The target is the sulfurtransferase complex subunit TusB from Gammaproteobacteria.

Target sequence: MAVLHILSNPDAAASCLASMADGDALLILGDGAFALANLVPPERSGVIAQDALDRGIALSEGVDRLSYANFVEWVVAYRSSVSWT

Starting nanobody, numbered sequentially along the chain: QVQLVEYGGGSVQAGGYLRLSCVASGSTSSILAMGWYRQAPGKERELVASIDKYGDTYYADSVKGRFTISRDNAKNTVYLQMNSLKPEDTAVYYCAAISFTGGVNLYWGQGTQVTVSS

Predicted structure:
Amino acid sequence: MAVLHILSNPDAAASCLASMADGDALLILGDGAFALANLVPPERSGVIAQDALDRGIALSEGVDRLSYANFVEWVVAYRSSVSWT
Amino acid sequence: QVQLVEYGGGSVQAGGYLRLSCVASGSTSSILAMGWYRQAPGKERELVASIDKYGDTYYADSVKGRFTISRDNAKNTVYLQMNSLKPEDTAVYYCAAISFTGGVNLYWGQGTQVTVSS
Repeated sequence: MAVLHILSNPDAAASCLASMADGDALLILGDGAFALANLVPPERSGVIAQDALDRGIALSEGVDRLSYANFVEWVVAYRSSVSWT
Repeated sequence: QVQLVEYGGGSVQAGGYLRLSCVASGSTSSILAMGWYRQAPGKERELVASIDKYGDTYYADSVKGRFTISRDNAKNTVYLQMNSLKPEDTAVYYCAAISFTGGVNLYWGQGTQVTVSS
């Protein structure tokens, strides 16, 4: 079943993307937002919008804009998750 | 670890109101968001409302305009004001919290019953 990959460390972005299987999702939070400048977002991608804005990072198309309030739905929707810290 | 305890469930007639509270204890400084899910018999658990560390809120379409979530950070407590209750709101309501401590962790309360009779 699909895995939720949670990226909080921008230095782990390459490893995270290399580990993702078809149907997996990427959620970017905290300092992970710094990776947005240098990644091609997977089909199912989200970022905590306020974390990006707090860091001066522009939000691009192809990445869903989430709040932590609706991030709960992503965590519950995927039966397993991997955190990239 | 985070422990969540719900209060305020009960029985009311349709059109009534209830206020739920959820008190968080333990490692609460890492909480990113808290909210309420509900589960009626034979149905999947659904998100009702949540509030995050930035103060942003989310509401399911079925409760918008009727339910209000709020937070008291000093008490580590989240409230759900439920107005204009309908029989369809009958469910066990669960408090949930997401924290970040070397990873994302999801915590659940034990649930509190809300029953709305017609």

All structures and binding effects here are computed predictions, not laboratory measurements.

## Candidate 1: G102→R and V104→D

Problem: Do G102→R and V104→D in CDR3 strengthen the binder's hold on the target?

Solution: No, predicted binding gets much weaker, and no reliable bound structure emerges. G102 only grazes target T85, but V104 nestles against target I6, F71 and V75 and makes a backbone hydrogen bond to target S83. Burying aspartate in that greasy patch is probably costly, though the arginine may share the blame.

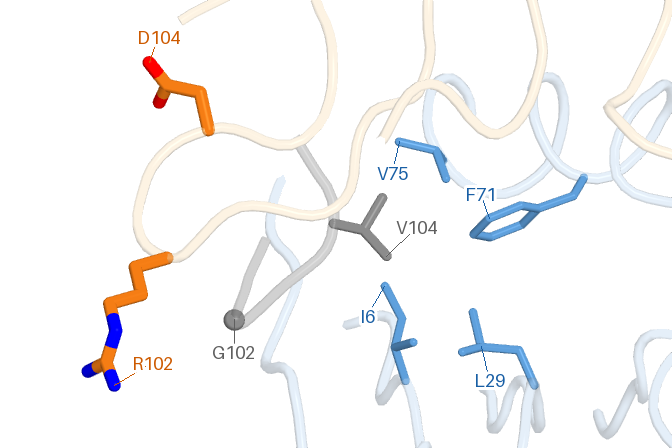
V104→D and G102→R overlaid on the earlier pose near target I6, L29, F71 and V75, with old side chains gray, new ones orange and target residues blue. The close-ups each come from a single predicted structure, whose polar contacts are dashed; the text follows the consensus of the predictions, so the two can differ.

## Candidate 2: L32→Y

Problem: Is L32→Y in CDR1 an upgrade?

Solution: No, it is a large predicted downgrade. Leucine rests against target Y68, while the tyrosine version cannot be placed with confidence. A rigid ring may fit this spot less well than a branched aliphatic side chain.

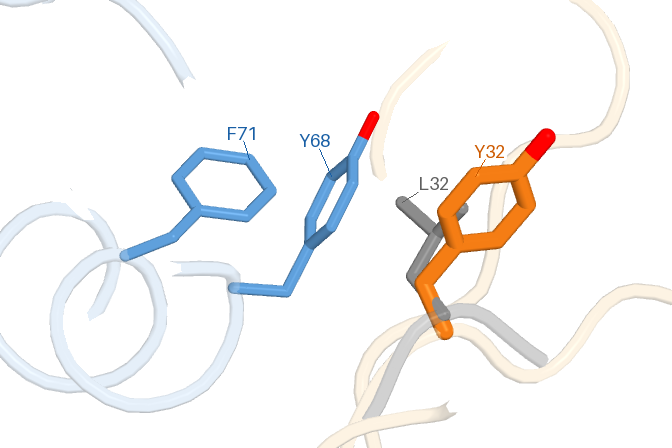
L32→Y beside target Y68 and F71.

## Candidate 3: D56→N and I98→L

Problem: How do D56→N in CDR2 and I98→L in CDR3 compare with the running best?

Solution: The candidate probably matches it, so the starting design stays. Leucine covers the same hydrophobic patch as isoleucine, target F71, V72 and V75. D56 only brushes target S67 and A69, and asparagine settles against S67, while binder W108 loses target V76. Both changes preserve size, which may explain the small net effect.

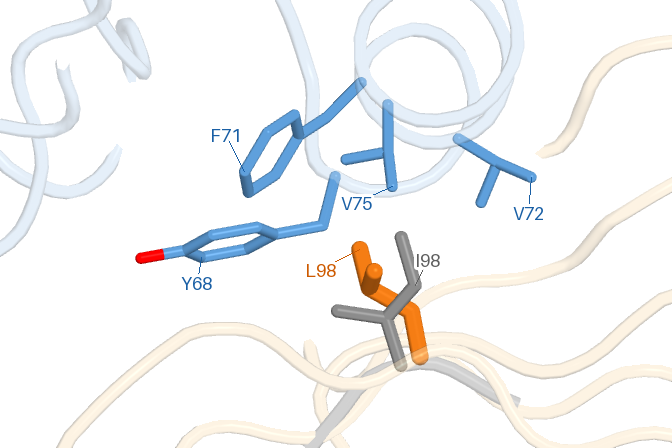
I98→L among target Y68, F71, V72 and V75.

## Candidate 4: Y54→F

Problem: Does Y54→F in CDR2 tighten the binder's grip?

Solution: Yes, it strengthens predicted binding and becomes the running best. The ring still lies against target Q50 and Y68, but the hydrogen bonds to target D51 and D54 disappear with the hydroxyl. Those bonds appear dispensable, perhaps because water serves the aspartates just as well, though the contacts alone don't explain the gain.

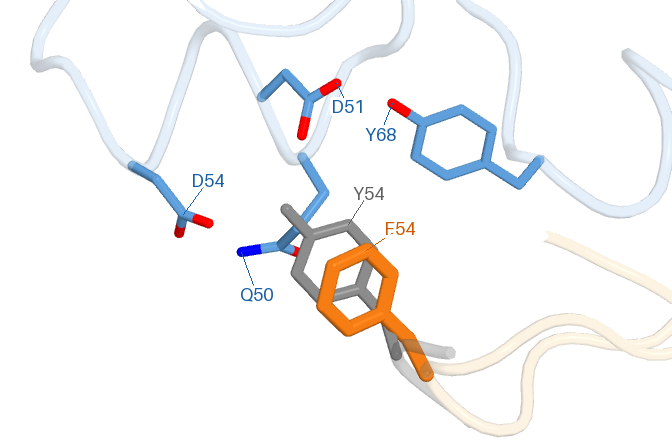
Y54→F with target Q50, D51, D54 and Y68.

## Candidate 5: Y58→L

Problem: Is Y58→L in CDR2 an upgrade?

Solution: Yes, it is a predicted upgrade, and it joins F54 in the running best. Tyrosine touches target A69 and N70, and leucine keeps only A69. Elsewhere, binder L32 gains target F71 and binder F100 gains target I6 and S83, while binder K53 and V104 lose target Y68 and F71 respectively. The smaller side chain may let the loops seat more comfortably.

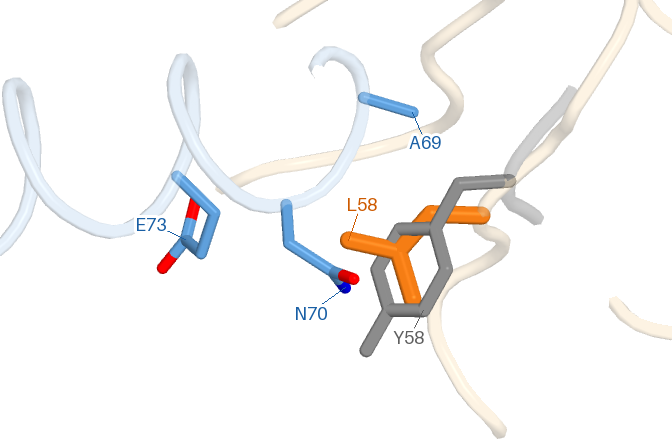
Y58→L near target A69, N70 and E73.

## Candidate 6: L106→N

Problem: How does L106→N in CDR3 measure up to the running best?

Solution: It probably underperforms by a wide margin, with no dependable binding position. L106 leans on V76, a hydrophobic residue of a target helix. Asparagine is similar in size, but valine offers its amide no hydrogen-bonding partner, so polarity is the likely trouble.

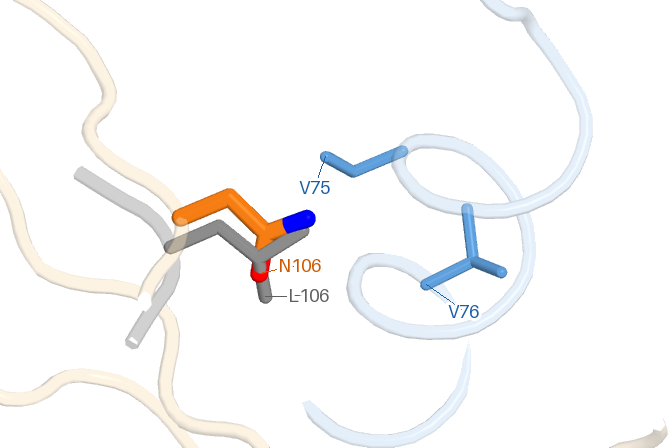
L106→N next to target V75 and V76.

## Candidate 7: L32→N and G103→L

Problem: Do L32→N in CDR1 and G103→L in CDR3 strengthen binding?

Solution: No, predicted binding is far weaker, and the complex becomes uncertain. L32 now sits against target Y68 and F71, rings that should prefer hydrocarbon to an amide. G103 skims target S83 and T85, where a side chain could crowd the target or strain the loop. Either change could be responsible.

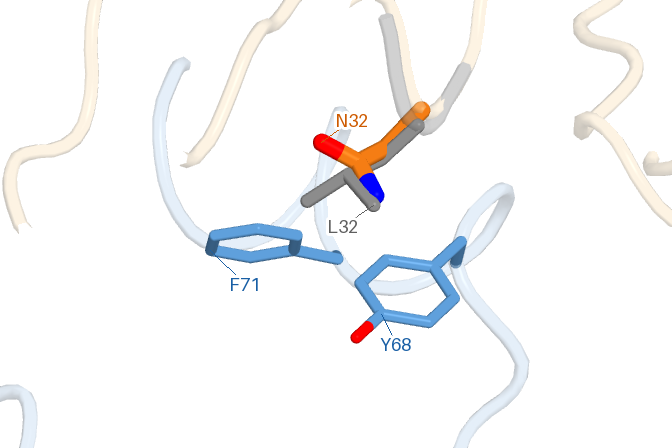
L32→N by target Y68 and F71.

## Candidate 8: L32→W and G103→H

Problem: Is the pair L32→W and G103→H an upgrade?

Solution: No, it is a steep predicted downgrade, without a trustworthy bound structure. Tryptophan keeps position 32 hydrophobic but may be too bulky beside target Y68 and F71. Histidine also removes glycine's flexibility near target S83 and T85, so the two effects can't be separated.

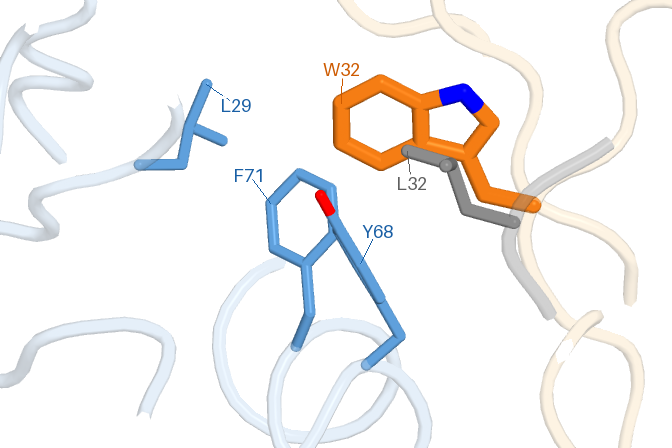
L32→W near target L29, Y68 and F71.

## Candidate 9: L32→F

Problem: How does L32→F compare with the running best?

Solution: It probably falls far short. Phenylalanine touches target Y68 and F71 just as leucine does, but other contacts shift. Binder F100 loses target I6 and S83, and binder D56 loses target S67, while binder V104 regains target F71. The ring may keep its own neighbors at the cost of nudging the other loops.

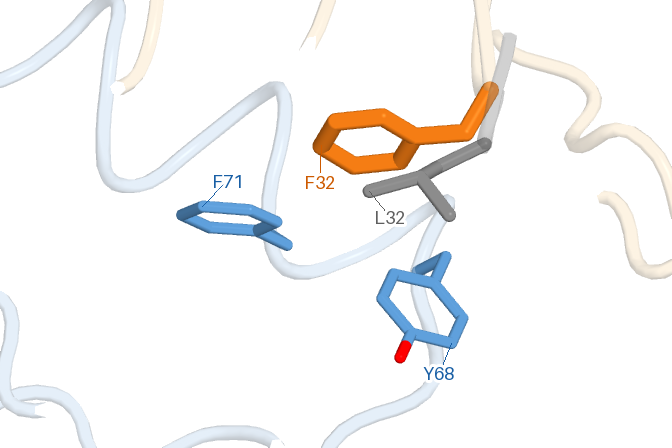
L32→F against target Y68 and F71.

## Candidate 10: L32→Y

Problem: With F54 and L58 in place, does L32→Y strengthen the binder's hold?

Solution: No, predicted binding gets weaker. Tyrosine keeps target Y68 but misses F71, which binder V104 picks up, and binder F100 slips off target I6, S8 and S83. As with phenylalanine, a ring in CDR1 seems to disturb how CDR3 sits.

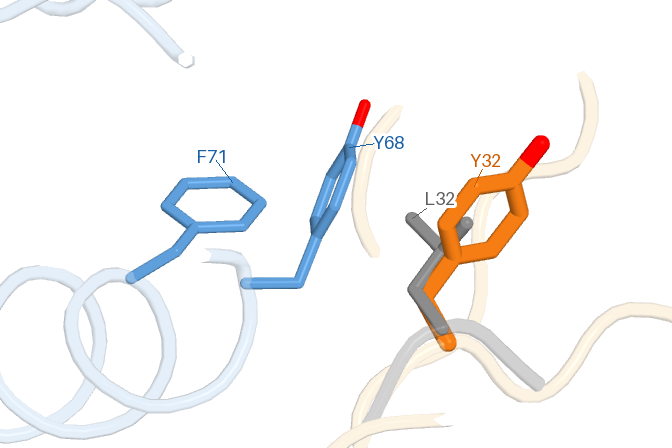
L32→Y alongside target Y68 and F71.

## Candidate 11: S50→K and D52→V

Problem: Are S50→K and D52→V in CDR2 an upgrade?

Solution: No, they are a major predicted downgrade, leaving the binder's placement unresolved. Binder S50 hydrogen-bonds to the backbone of target A69, and binder D52 to the backbone of target Y68 and A69. Such bonds need short polar groups at the right distance. Valine's side chain cannot make them, and lysine is probably too long.

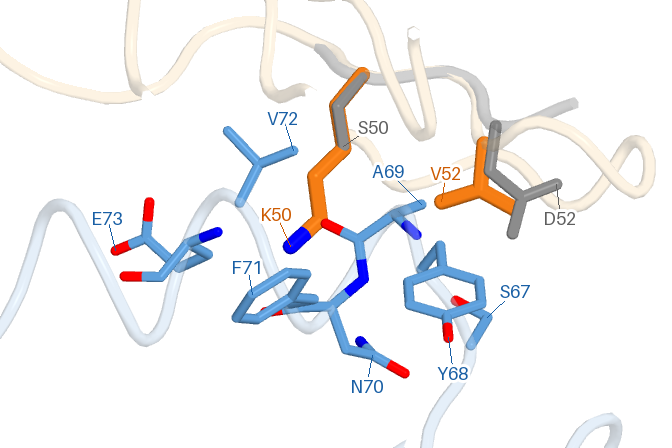
D52→V and S50→K overlaid on the earlier pose, along target residues S67 through E73.

## Candidate 12: L32→W and T57→L

Problem: How do L32→W and the CDR2 change T57→L fare against the running best?

Solution: They probably underperform it badly, and no convincing complex forms in the prediction. T57 has only a glancing contact with target A69, whereas L32 sits against target Y68 and F71. That makes tryptophan's bulk the likelier cause, although it is never tested alone.

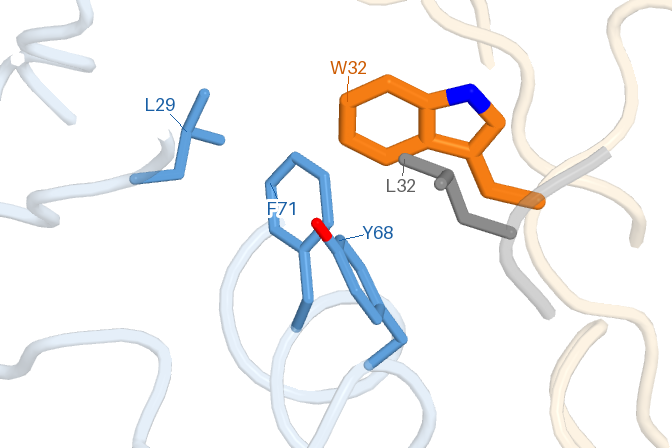
L32→W with target L29, Y68 and F71.

## Candidate 13: I98→N

Problem: Does I98→N strengthen how the binder holds the target?

Solution: No, predicted binding weakens sharply, and the bound arrangement is unclear. I98 covers target F71, V72 and V75, none of whose side chains can satisfy an amide. Since leucine is tolerated in candidate 3, hydrophobic character appears to matter more here than exact branching.

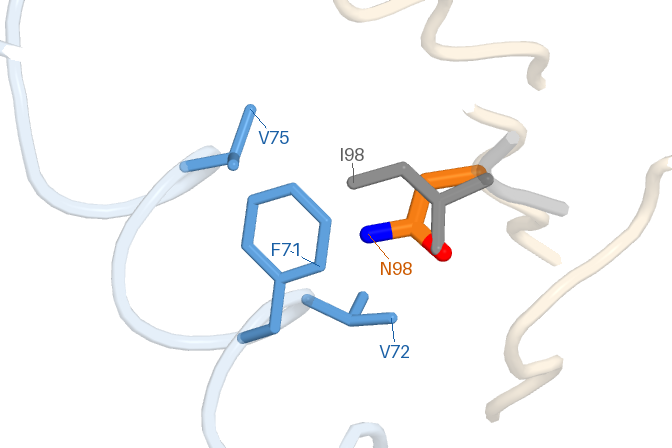
I98→N facing target F71, V72 and V75.

## Candidate 14: L32→F and T57→N

Problem: Is L32→F together with T57→N an upgrade?

Solution: No, it is a large predicted downgrade. Phenylalanine retains target Y68 and F71, and asparagine, like threonine, hardly reaches target A69. Binder V104 gains target F71, but binder L58 loses target A69 and binder F100 loses target I6 and S83. This resembles L32→F alone, so the ring is probably enough to account for it.

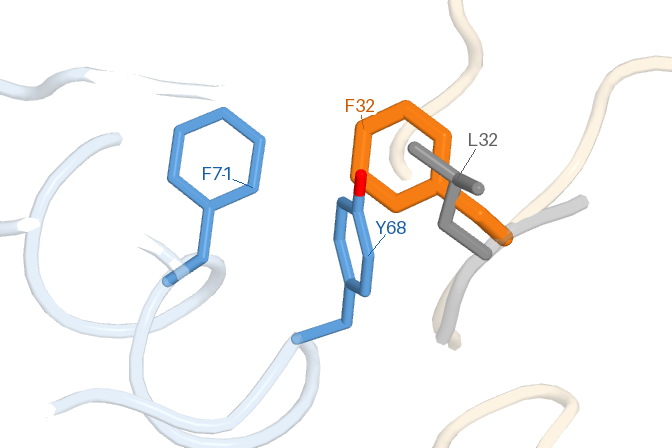
L32→F next to target Y68 and F71.

## Candidate 15: S50→T and F54→Y

Problem: How do S50→T and F54→Y compare with the running best?

Solution: They probably outperform it, and both carry forward. Threonine keeps serine's hydrogen bond to the target A69 backbone and, with its extra methyl group, also reaches target V72. Tyrosine, like phenylalanine, lies against target Q50 and Y68, without recovering its earlier hydrogen bonds. Target F71 trades binder L32 for V104.

Because removing the tyrosine hydroxyl is favored in candidate 4, threonine is the more plausible source of the gain, but neither change is isolated here.

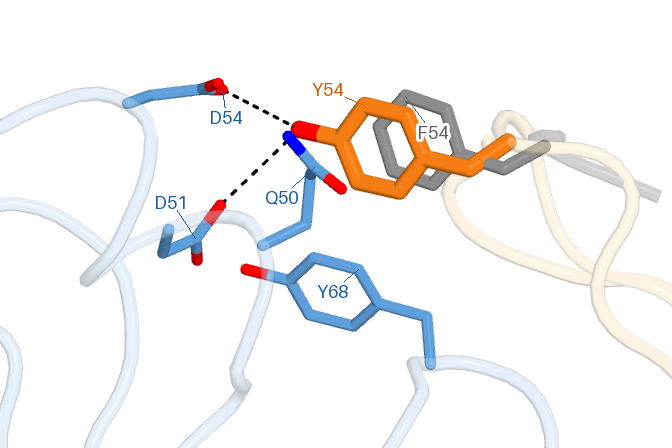
F54→Y near target Q50, D51, D54 and Y68.

## Candidate 16: T50→S and I98→L

Problem: Do T50→S and I98→L strengthen the binder's hold?

Solution: No, predicted binding gets weaker. Serine keeps the bond to target A69 but gives up target V72. Leucine still covers target F71, V72 and V75, while binder F100 loses target I6, S83 and T85. The result fits a useful role for threonine's methyl group, though leucine could also cost something in this setting.

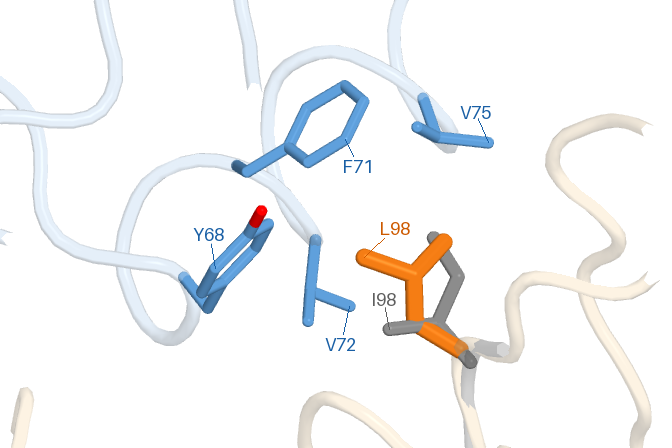
I98→L with target Y68, F71, V72 and V75.

## Candidate 17: L58→F and F100→D

Problem: Are L58→F in CDR2 and F100→D in CDR3 an upgrade?

Solution: No, they are a severe predicted downgrade. F100 spreads across target I6, S8, L29, S83 and T85, whereas aspartate only skirts S8 and L29. Position 58 still touches target A69, but binder T50 loses both its contact and its hydrogen bond there. Binder A33 leaves target Y68, and binder L47 gains target E73.

Replacing a broad hydrophobic ring with a small charge is a likely cause. A ring at 58 may hurt too, given that leucine is favored over tyrosine there.

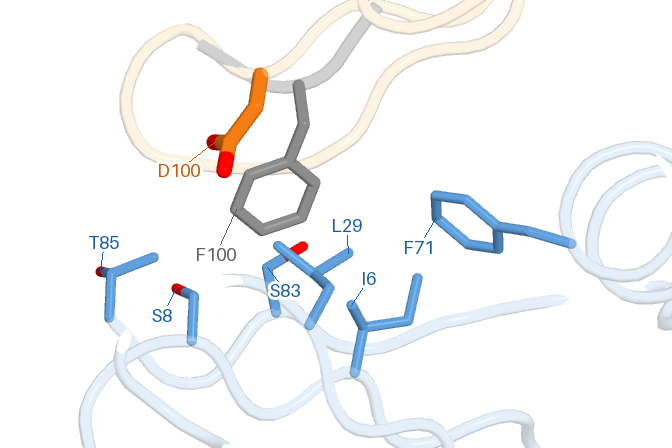
F100→D among target I6, S8, L29, F71, S83 and T85.

## Candidate 18: K53→L and T101→L

Problem: How do K53→L in CDR2 and T101→L in CDR3 measure up to the running best?

Solution: They probably outperform it, and both are kept. Leucine at 53 meets target Y68 as lysine does, possibly suiting the ring better without a charge. Position 101 has no consistent target contact before or after. Binder framework residues Y37 and L47 gain target E73, while binder F100 loses target I6 and S83 and binder V104 loses target V75. These mixed shifts don't reveal which change helps.

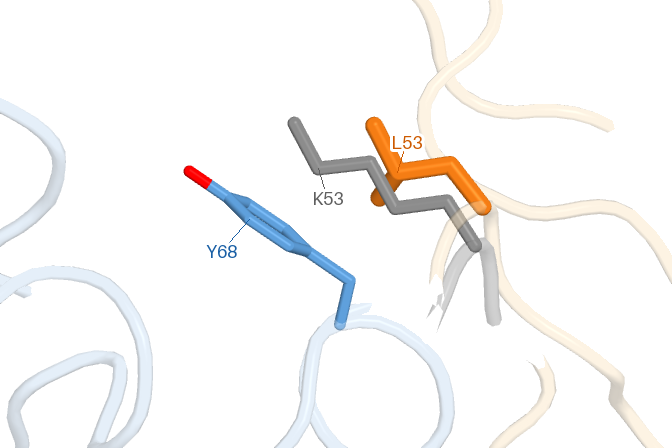
K53→L beside target Y68.

## Candidate 19: D52→A and L53→I

Problem: Do D52→A and L53→I strengthen binding?

Solution: No, predicted binding gets much weaker. Alanine still touches target Y68 but cannot make aspartate's hydrogen bonds to the Y68 and A69 backbone, and isoleucine loses leucine's steady contact with Y68. Binder A33 also leaves that ring, and binder Y37 and L47 lose target E73. New hydrogen bonds from binder D56 to target S67 and the A69 backbone apparently don't compensate. As in candidate 11, losing D52 is a strong suspect, though never the only change.

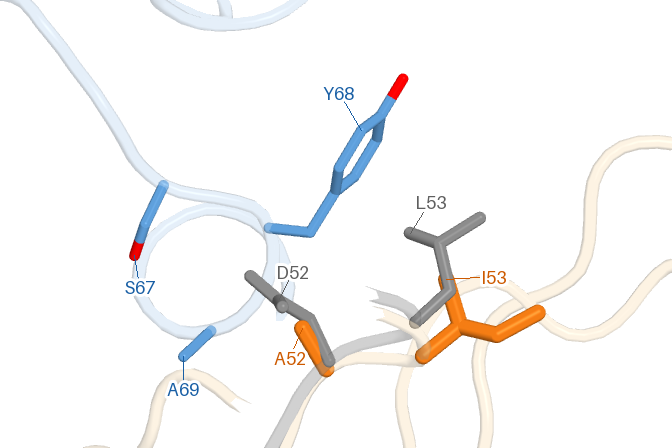
D52→A and L53→I near target S67, Y68 and A69.

## What the target wants

The best design overall is candidate 18, which is predicted to bind far better than the start and has a confidently modelled interface. It carries S50→T, K53→L, Y58→L and T101→L, with position 54 back at tyrosine.

Final sequence: QVQLVEYGGGSVQAGGYLRLSCVASGSTSSILAMGWYRQAPGKERELVATIDLYGDTLYADSVKGRFTISRDNAKNTVYLQMNSLKPEDTAVYYCAAISFLGGVNLYWGQGTQVTVSS

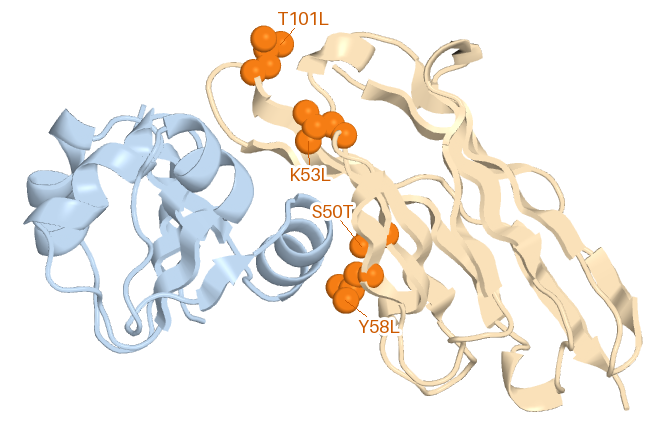
The whole final complex, with the target pale blue, the binder pale orange and side chains that differ from the start as orange spheres.

The predictions favor hydrophobic cover for the target's helical face at F71, V72, V75 and V76, supplied by binder I98, V104 and L106 with framework Y37 and W108. Binder V104 also reaches target I6 and hydrogen-bonds through its backbone to target S83, while binder F100 rests on target S8 and L29. Every candidate that puts asparagine or aspartate at binder position 98, 100, 104 or 106 fares much worse.

Around target Y68 and A69, they favor a precise fit. Short polar side chains, binder T50 and D52, bond to the target backbone, with leucines at 32, 53 and 58 close by. Binder position 54 works with either aromatic ring tried and does not seem to need hydrogen bonds to the target's aspartates.

The predictions argue against an aromatic ring at binder position 32 and against polar groups on the hydrophobic face. On the less direct evidence of paired changes, they also favor keeping D52 and G103 and avoiding a long side chain at binder position 50.